# A minibinder for a Sorangium cellulosum DUF3598 domain-containing protein

The binder covers a surface of strands and loops, mixing aliphatic, aromatic and polar side chains, on a DUF3598 domain-containing protein from Sorangium cellulosum.

Target: MPPTCELIPIRFYFHCGWAIQVDPSFESELLYGGETLRMFDPGERREVSLSSMIYRRHDGAPFTAKEVLDTFPPHEMSGLRYEHEEGQVAGAALWMHGESDDEPEPCWVLMAIMVCPEAGRLARCTIVCKEESDRDWAVDTWRSITRTPPPVQLGPGPATS

Starting 63-residue binder: MNLELDIFILEEYDPDSPTVRLYVIVDDKDTGKQYTFYLDVNKDDVAYADIIAEVIRLVKAAN

In silico complex, binder last:
């Protein structure tokens, strides 16, 4: 297998202030006006689905990270559990084998979220892999989800052009 | 060449348009220079290797 010529870090700024690291060999689909990002390698052996949503109480106050993370991932599901905390985001994930009665092929799934209580937002991240050895990549990809402000000129383009 | 890319979705959802415009910020870590580009890509085929290749070509052309 030839080495890649260069590793170029790419950060993709996804809807509502979320950003994620992107593997240069991947492709993406942008769904529902960009509110959902689906990205996958050419062989579709690794797939990421990332969606942003508003997450607030009835009175408009944001949920705390604890309120959300106490219920996710579901306690009864078996798998390896991961936590994340960095800056304004906190998250939890469950890495599990997709051994169900209805699955035609075995797979590995990272079922994950990131919450930003200050913004009242949650990012739901599902990563499906064909190999158990993809676990560290999946966890790293989920943990790369951050909140960053967009650049100052993130508008319809330069006024003069 | 030692580049880092930040890619932003620039245009709003349009169900009738097959394309989306990306705003790409390129930081050249060797020179400290920053470049910006607009790229139009298909919504269902955002290939990052192709974006990288085009960015490298554009950065070389700008120098």
């Amino acid at each position: 297998m030839p080495p890649t010529c260069e590793l170029i870090p790419i950060r993709f700024y996804f809807h509502c202030g979320w950003a994620i690291q992107v593997d240069p060999s991947f492709e993406s689909e942008l769904l529902y006006g960009g509110e959902t990002l689906r990205m996958f390698d050419p062989g579709e052996r690794r797939e990421v689905s990332l969606s942003s949503m508003i997450y607030r109480r009835h009175d408009g106050a944001p949920f705390t990270a604890k309120e959300v993370l106490d219920t996710f991932p579901p306690h009864e599901m078996s798998g390896l559990r991961y936590e994340h905390e960095e800056g304004q985001v906190a998250g939890a994930a469950l890495w599990m084998h997709g051994e169900s009665d209805d699955e035609p092929e075995p797979c590995w799934v990272l079922m994950a979220i990131m919450v930003c209580p200050e913004a009242g937002r949650l990012a739901r991240c599902t990563i499906v892999c064909k190999e158990e050895s993809d676990r560290d990549w999946a966890v790293d990809t989920w943990r790369s989800i951050t909140r960053t402000p967009p650049p100052v000129q993130l508008g319809p383009g330069p006024a003069t052009s | 060449m030692n580049l880092e890319l930040d890619i932003f979705i620039l245009e709003e959802y349009d169900p009738d348009s097959p394309t989306v415009r990306l705003y790409v910020i390129v930081d050249d870590k060797d020179t400290g220079k920053q470049y910006t580009f607009y790229l139009d890509v298909n919504k269902d085929d955002v290939a990052y290797a192709d974006i990288i290749a085009e960015v490298i070509r554009l950065v070389k052309a700008a120098n």

Nothing here is measured in a laboratory: structures and outcomes are both computed. Each mutant is made from and compared with the parent, the best design so far. Residues belong to the binder unless marked as the target's.

## Mutant 1

Problem: True or false: L3M, I7D and Y48V together boost affinity.

Solution: False; predicted affinity goes down. In the parent, L3 grazes target I8 and P9, I7 rests on target I10 and F12, and helix residue Y48 contacts target F12, V22, P24 and F26 through S28. The mutant has no reliable pose; lost hydrophobic packing may be responsible.

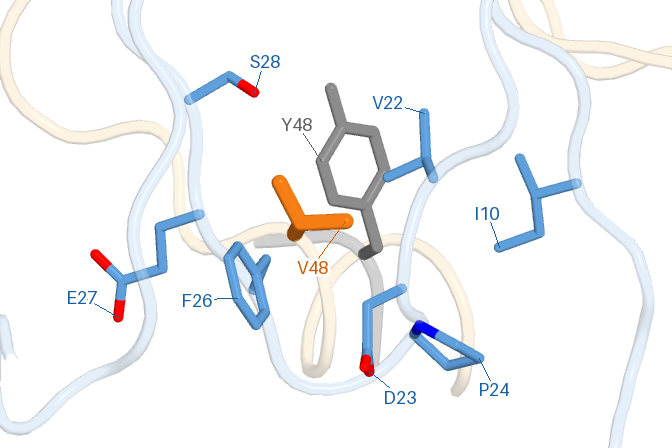
Y48V overlaid on the parent's pose, with the old side chain gray, the new orange, and target residues including V22, P24 and F26 blue. Only one of the repeated predictions is pictured each time, with dashes for its possible hydrogen bonds; the discussion ignores those that don't recur across predictions.

## Mutant 2

Problem: Is the I7E, Y13P, V46D mutant a weaker or stronger partner?

Solution: Weaker, the prediction suggests. Originally, loop residues Y13 and V46 touch target G33 and S28, respectively. Charge at hydrophobic position 7 is a plausible culprit, but the changes are not separated and the mutant's placement is uncertain.

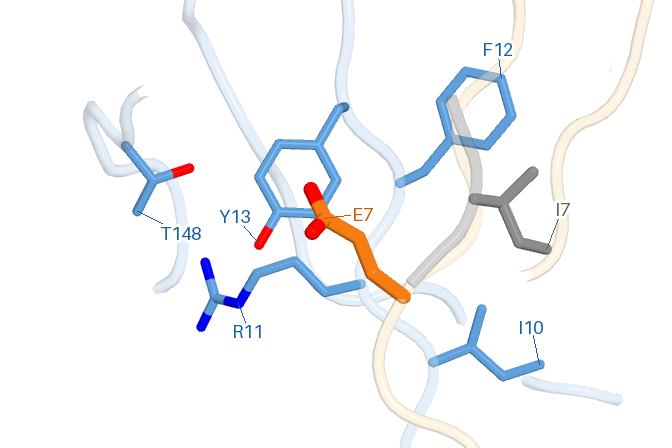
I7E overlaid on the parent's pose, beside target I10 and F12.

## Mutant 3

Problem: With D6E, does the binder become less sticky toward the target?

Solution: No, it is predicted to be about equally sticky, and the parent stays. Either acid at this first-strand position lies against target Y13 and hydrogen-bonds to it, so the extra length seems tolerated.

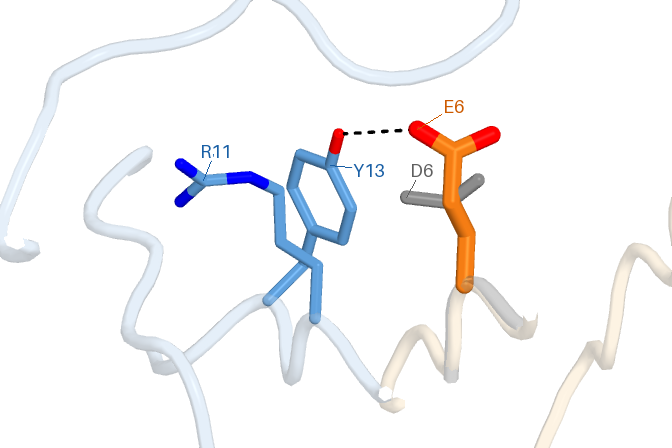
D6E beside target R11 and Y13.

## Mutant 4

Problem: Hypothetically, would M1N, D6V and F8V make binding worse or better?

Solution: Far worse, as modelled, with no dependable pose. The parent's M1 only brushes target E6, whereas D6 and F8 both lean on target Y13. Valines offer neither D6's side-chain hydrogen bond nor F8's ring, which may explain the loss.

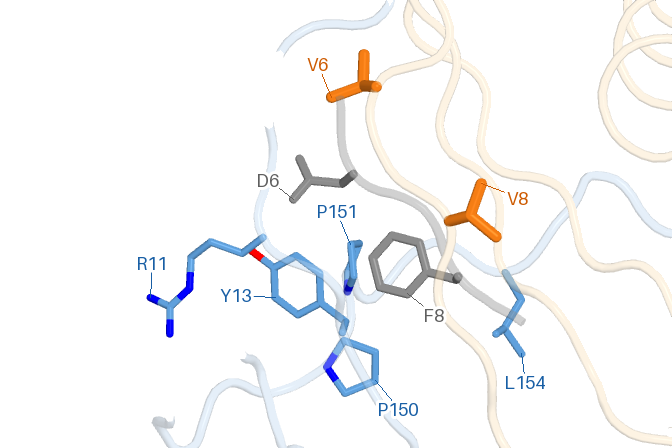
F8V and D6V near target Y13, P151 and L154.

## Mutant 5

Problem: Does I7P give the target a stronger partner than the parent?

Solution: No, a far weaker one is predicted, and its position is unresolved. I7 pairs with target R11 and Y13 through backbone hydrogen bonds. Proline lacks an amide hydrogen and probably breaks this strand pairing.

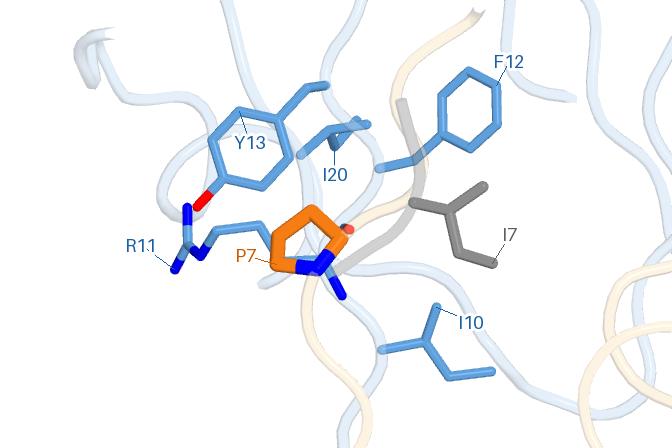
I7P overlaid on the parent's pose, along target I10 through Y13.

## Mutant 6

Problem: True or false: L3I, E11P and Y23R together raise affinity.

Solution: True; predicted affinity rises sharply, and this becomes the parent. I3 settles against target I8, which L3 only grazed. Loop P11 and second-strand R23 gain faint contact with target Q153. Closer packing or a stiffer loop could contribute, but no single change can be credited.

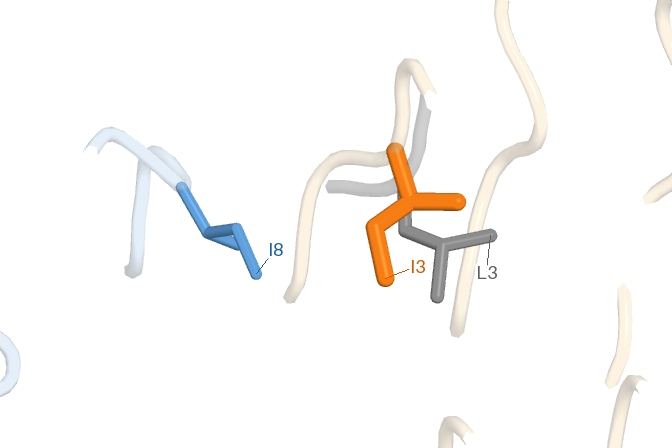
L3I beside target I8.

## Mutant 7

Problem: Is the I9L mutant a weaker or stronger partner?

Solution: Stronger, by prediction, and L9 is carried forward. This first-strand residue keeps its backbone bond to target Y13 and its contacts with target F12 and L30, while adding target F14 and H15. Leucine branches farther from the backbone, which apparently fits better.

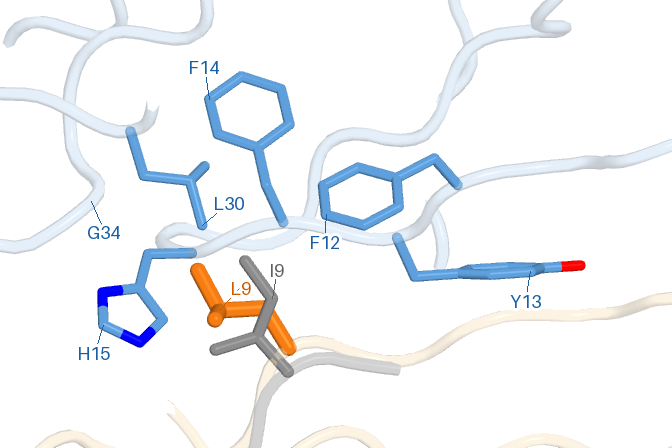
I9L among target F12, F14, H15 and L30.

## Mutant 8

Problem: Does L9F leave the binder less sticky?

Solution: Yes, far less sticky in the model. F9 still meets target F12 and L30 but loses target F14 and H15, suggesting that a flat ring fits poorly. A new contact between Y38 and target P158 does not compensate.

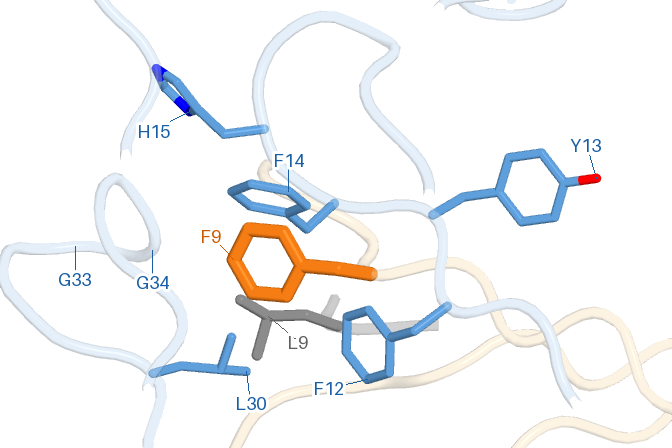
L9F among target F12, F14, H15 and L30.

## Mutant 9

Problem: Would P11S make this binder worse or better?

Solution: Worse, in predicted binding. Either residue only skims target H15, and binder Y13 gains contact with target G33, so the contacts do not explain it. Proline may help by restraining the loop.

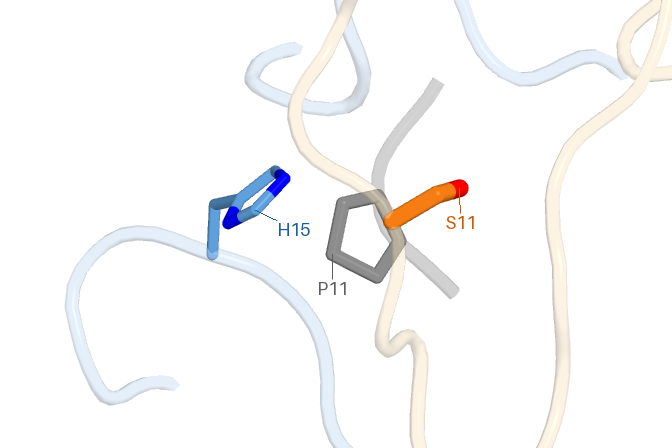
P11S near target H15.

## Mutant 10

Problem: Check whether N2Y, D6F and K43L yield a stronger partner than the parent.

Solution: No, the computed partner is far weaker. Position 2 has no stable target contact either way. F6 still touches target Y13 but loses the hydrogen bond. L43 trades a backbone bond to target L30 for packing, and V46 lets go of target S28. The lost hydrogen bonds may matter most.

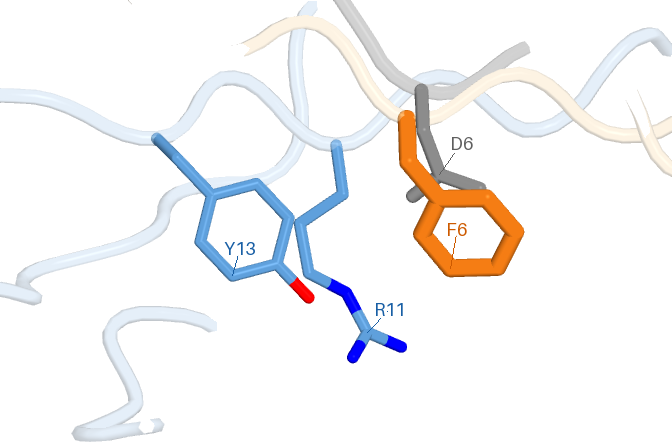
D6F beside target R11 and Y13.

## Mutant 11

Problem: True or false: Y48Q would boost affinity.

Solution: False; predicted affinity falls steeply, leaving no trustworthy pose. Y48 spreads across target F12, V22, P24 and F26 and hydrogen-bonds to target S28. Glutamine can form hydrogen bonds too, but presumably cannot replace the broad aromatic surface.

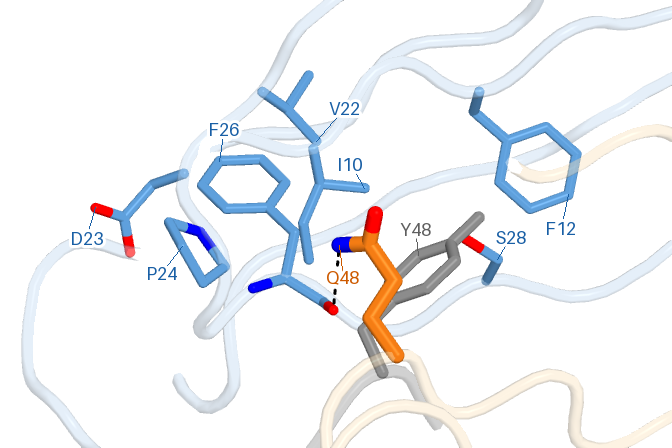
Y48Q among target F12, V22, P24, F26 and S28.

## Mutant 12

Problem: Does L5Y make a weaker or stronger partner?

Solution: Much weaker, as computed. Y5 retains the strand's backbone bonds to target P9 and R11 and its contact with target I10. However, I3 leaves target I8 while F8 reaches target P150, hinting that the bulkier ring shifts the strand.

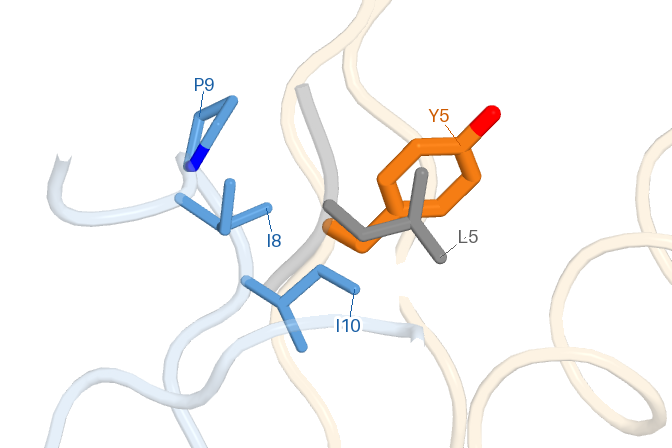
L5Y beside target I8, P9 and I10.

## Mutant 13

Problem: With I7A, is the binder less sticky?

Solution: Yes, it is predicted to be much less sticky. Backbone pairing and contact with target F12 survive, but A7 no longer reaches target I10, and Y48 loses target E27. Strand pairing seems insufficient without hydrophobic bulk.

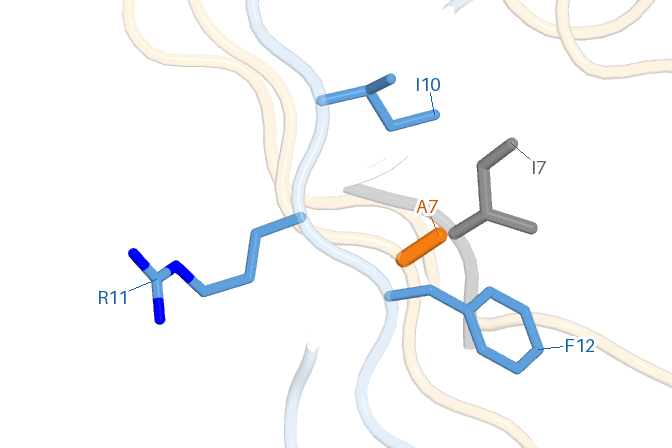
I7A beside target I10, R11 and F12.

## Mutant 14

Problem: Hypothetically, would K43L alone worsen or improve binding?

Solution: It greatly worsens predicted binding. L43 rests on target S28 and L30, but the backbone bonds from position 43 to target L30 and from V46 to target S28 disappear. L9 also loses target F14, and repulsion between D45 and target E27 gives way to repulsion between D44 and target E29. The loop probably rearranges, here and in mutant 10.

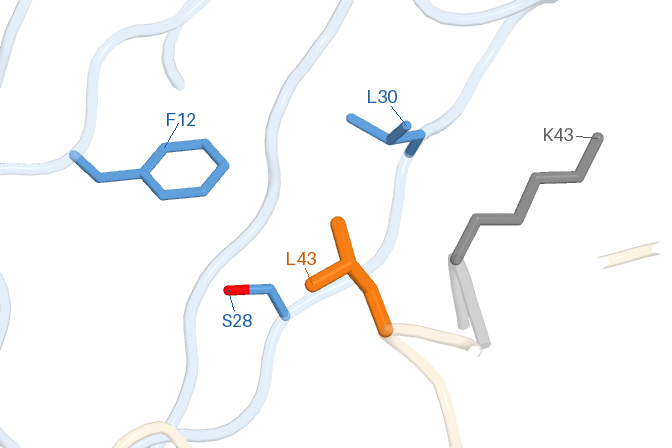
K43L near target F12, S28 and L30, with the parent overlaid on the mutant's pose.

## Mutant 15

Problem: Does I52Y offer the target a stronger partner than the parent?

Solution: No, a much weaker one is expected. From the helix, I52 contacts target I8, I10 and P24. Y52 keeps only target I8, which I3 now loses. Tyrosine seems too bulky for this hydrophobic patch.

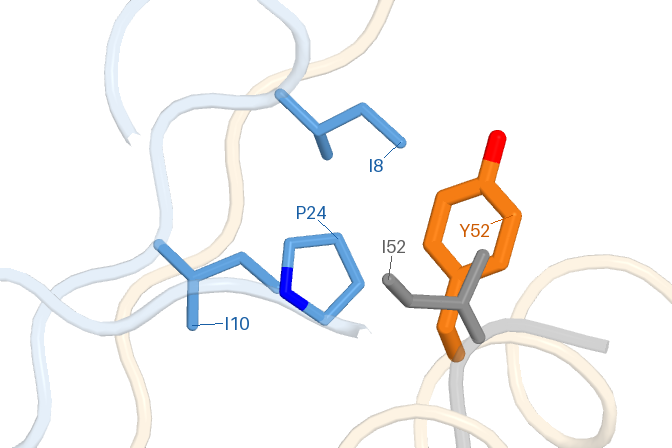
I52Y among target I8, I10 and P24.

## Mutant 16

Problem: True or false: V46W increases affinity.

Solution: True; predicted affinity climbs substantially, making this the parent. V46 touches target S28 and L30; W46 also covers target F12, E29 and L37 while preserving the backbone bond to target S28. Nearby, A47 gains target E27 and Y48 gains target I10. The indole likely covers hydrophobic surface that valine cannot reach.

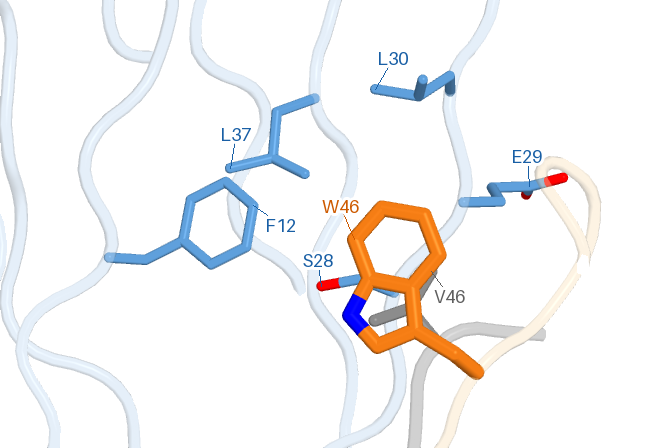
V46W among target F12, S28, E29, L30 and L37.

## Mutant 17

Problem: Is the E4M, K29V, Y38V mutant a weaker or stronger partner?

Solution: Apparently neither; predicted binding is about level, and the parent stays. M4 lies against target P9 as E4 does, while positions 29 and 38 make no lasting target contact before or after.

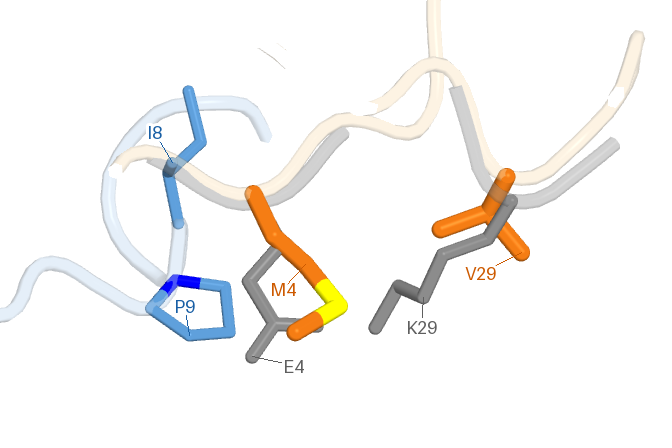
E4M and K29V, with target I8 and P9.

## Mutant 18

Problem: Does L9W make the binder less sticky?

Solution: Yes, less sticky, according to the prediction. W9 keeps leucine's contacts and adds target G34, but Y48 loses target I10. Accommodating the large ring may disturb neighbouring packing.

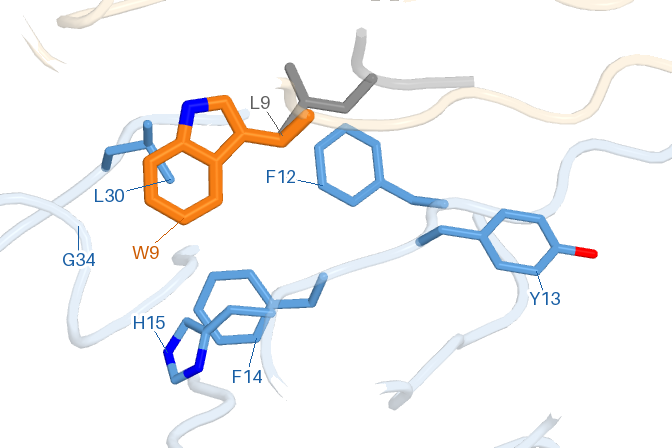
L9W among target F12, F14, H15, L30 and G34.

## What the target wants

The best design overall is mutant 16, carrying L3I, I9L, E11P, Y23R and V46W. It is predicted to bind far better than the start, with a confidently modelled interface.

Final binder: MNIELDIFLLPEYDPDSPTVRLRVIVDDKDTGKQYTFYLDVNKDDWAYADIIAEVIRLVKAAN

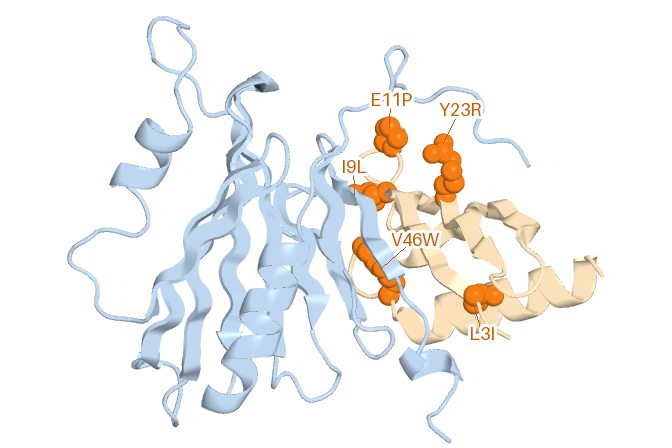
The final complex, with the target pale blue, the binder pale orange and side chains that differ from the start as orange spheres.

The predictions favor a first strand whose backbone pairs with target P9, R11 and Y13 and presents aliphatic L5, I7 and L9. D6 and F8 lie against target Y13, with either acid serving at position 6. Large aromatics are favored at 46 and 48, near target F12 and S28, along with compact isoleucine at 52. Proline is preferred to serine at 11, while I3 and R23 are supported only as part of a combined change.

The predictions disfavor aromatic rings at 5, 9 and 52, alanine, proline and probably charge at 7, loss of the ring at 48, and leucine at 43, where the K43-containing loop should keep its backbone bonds to target S28 and L30.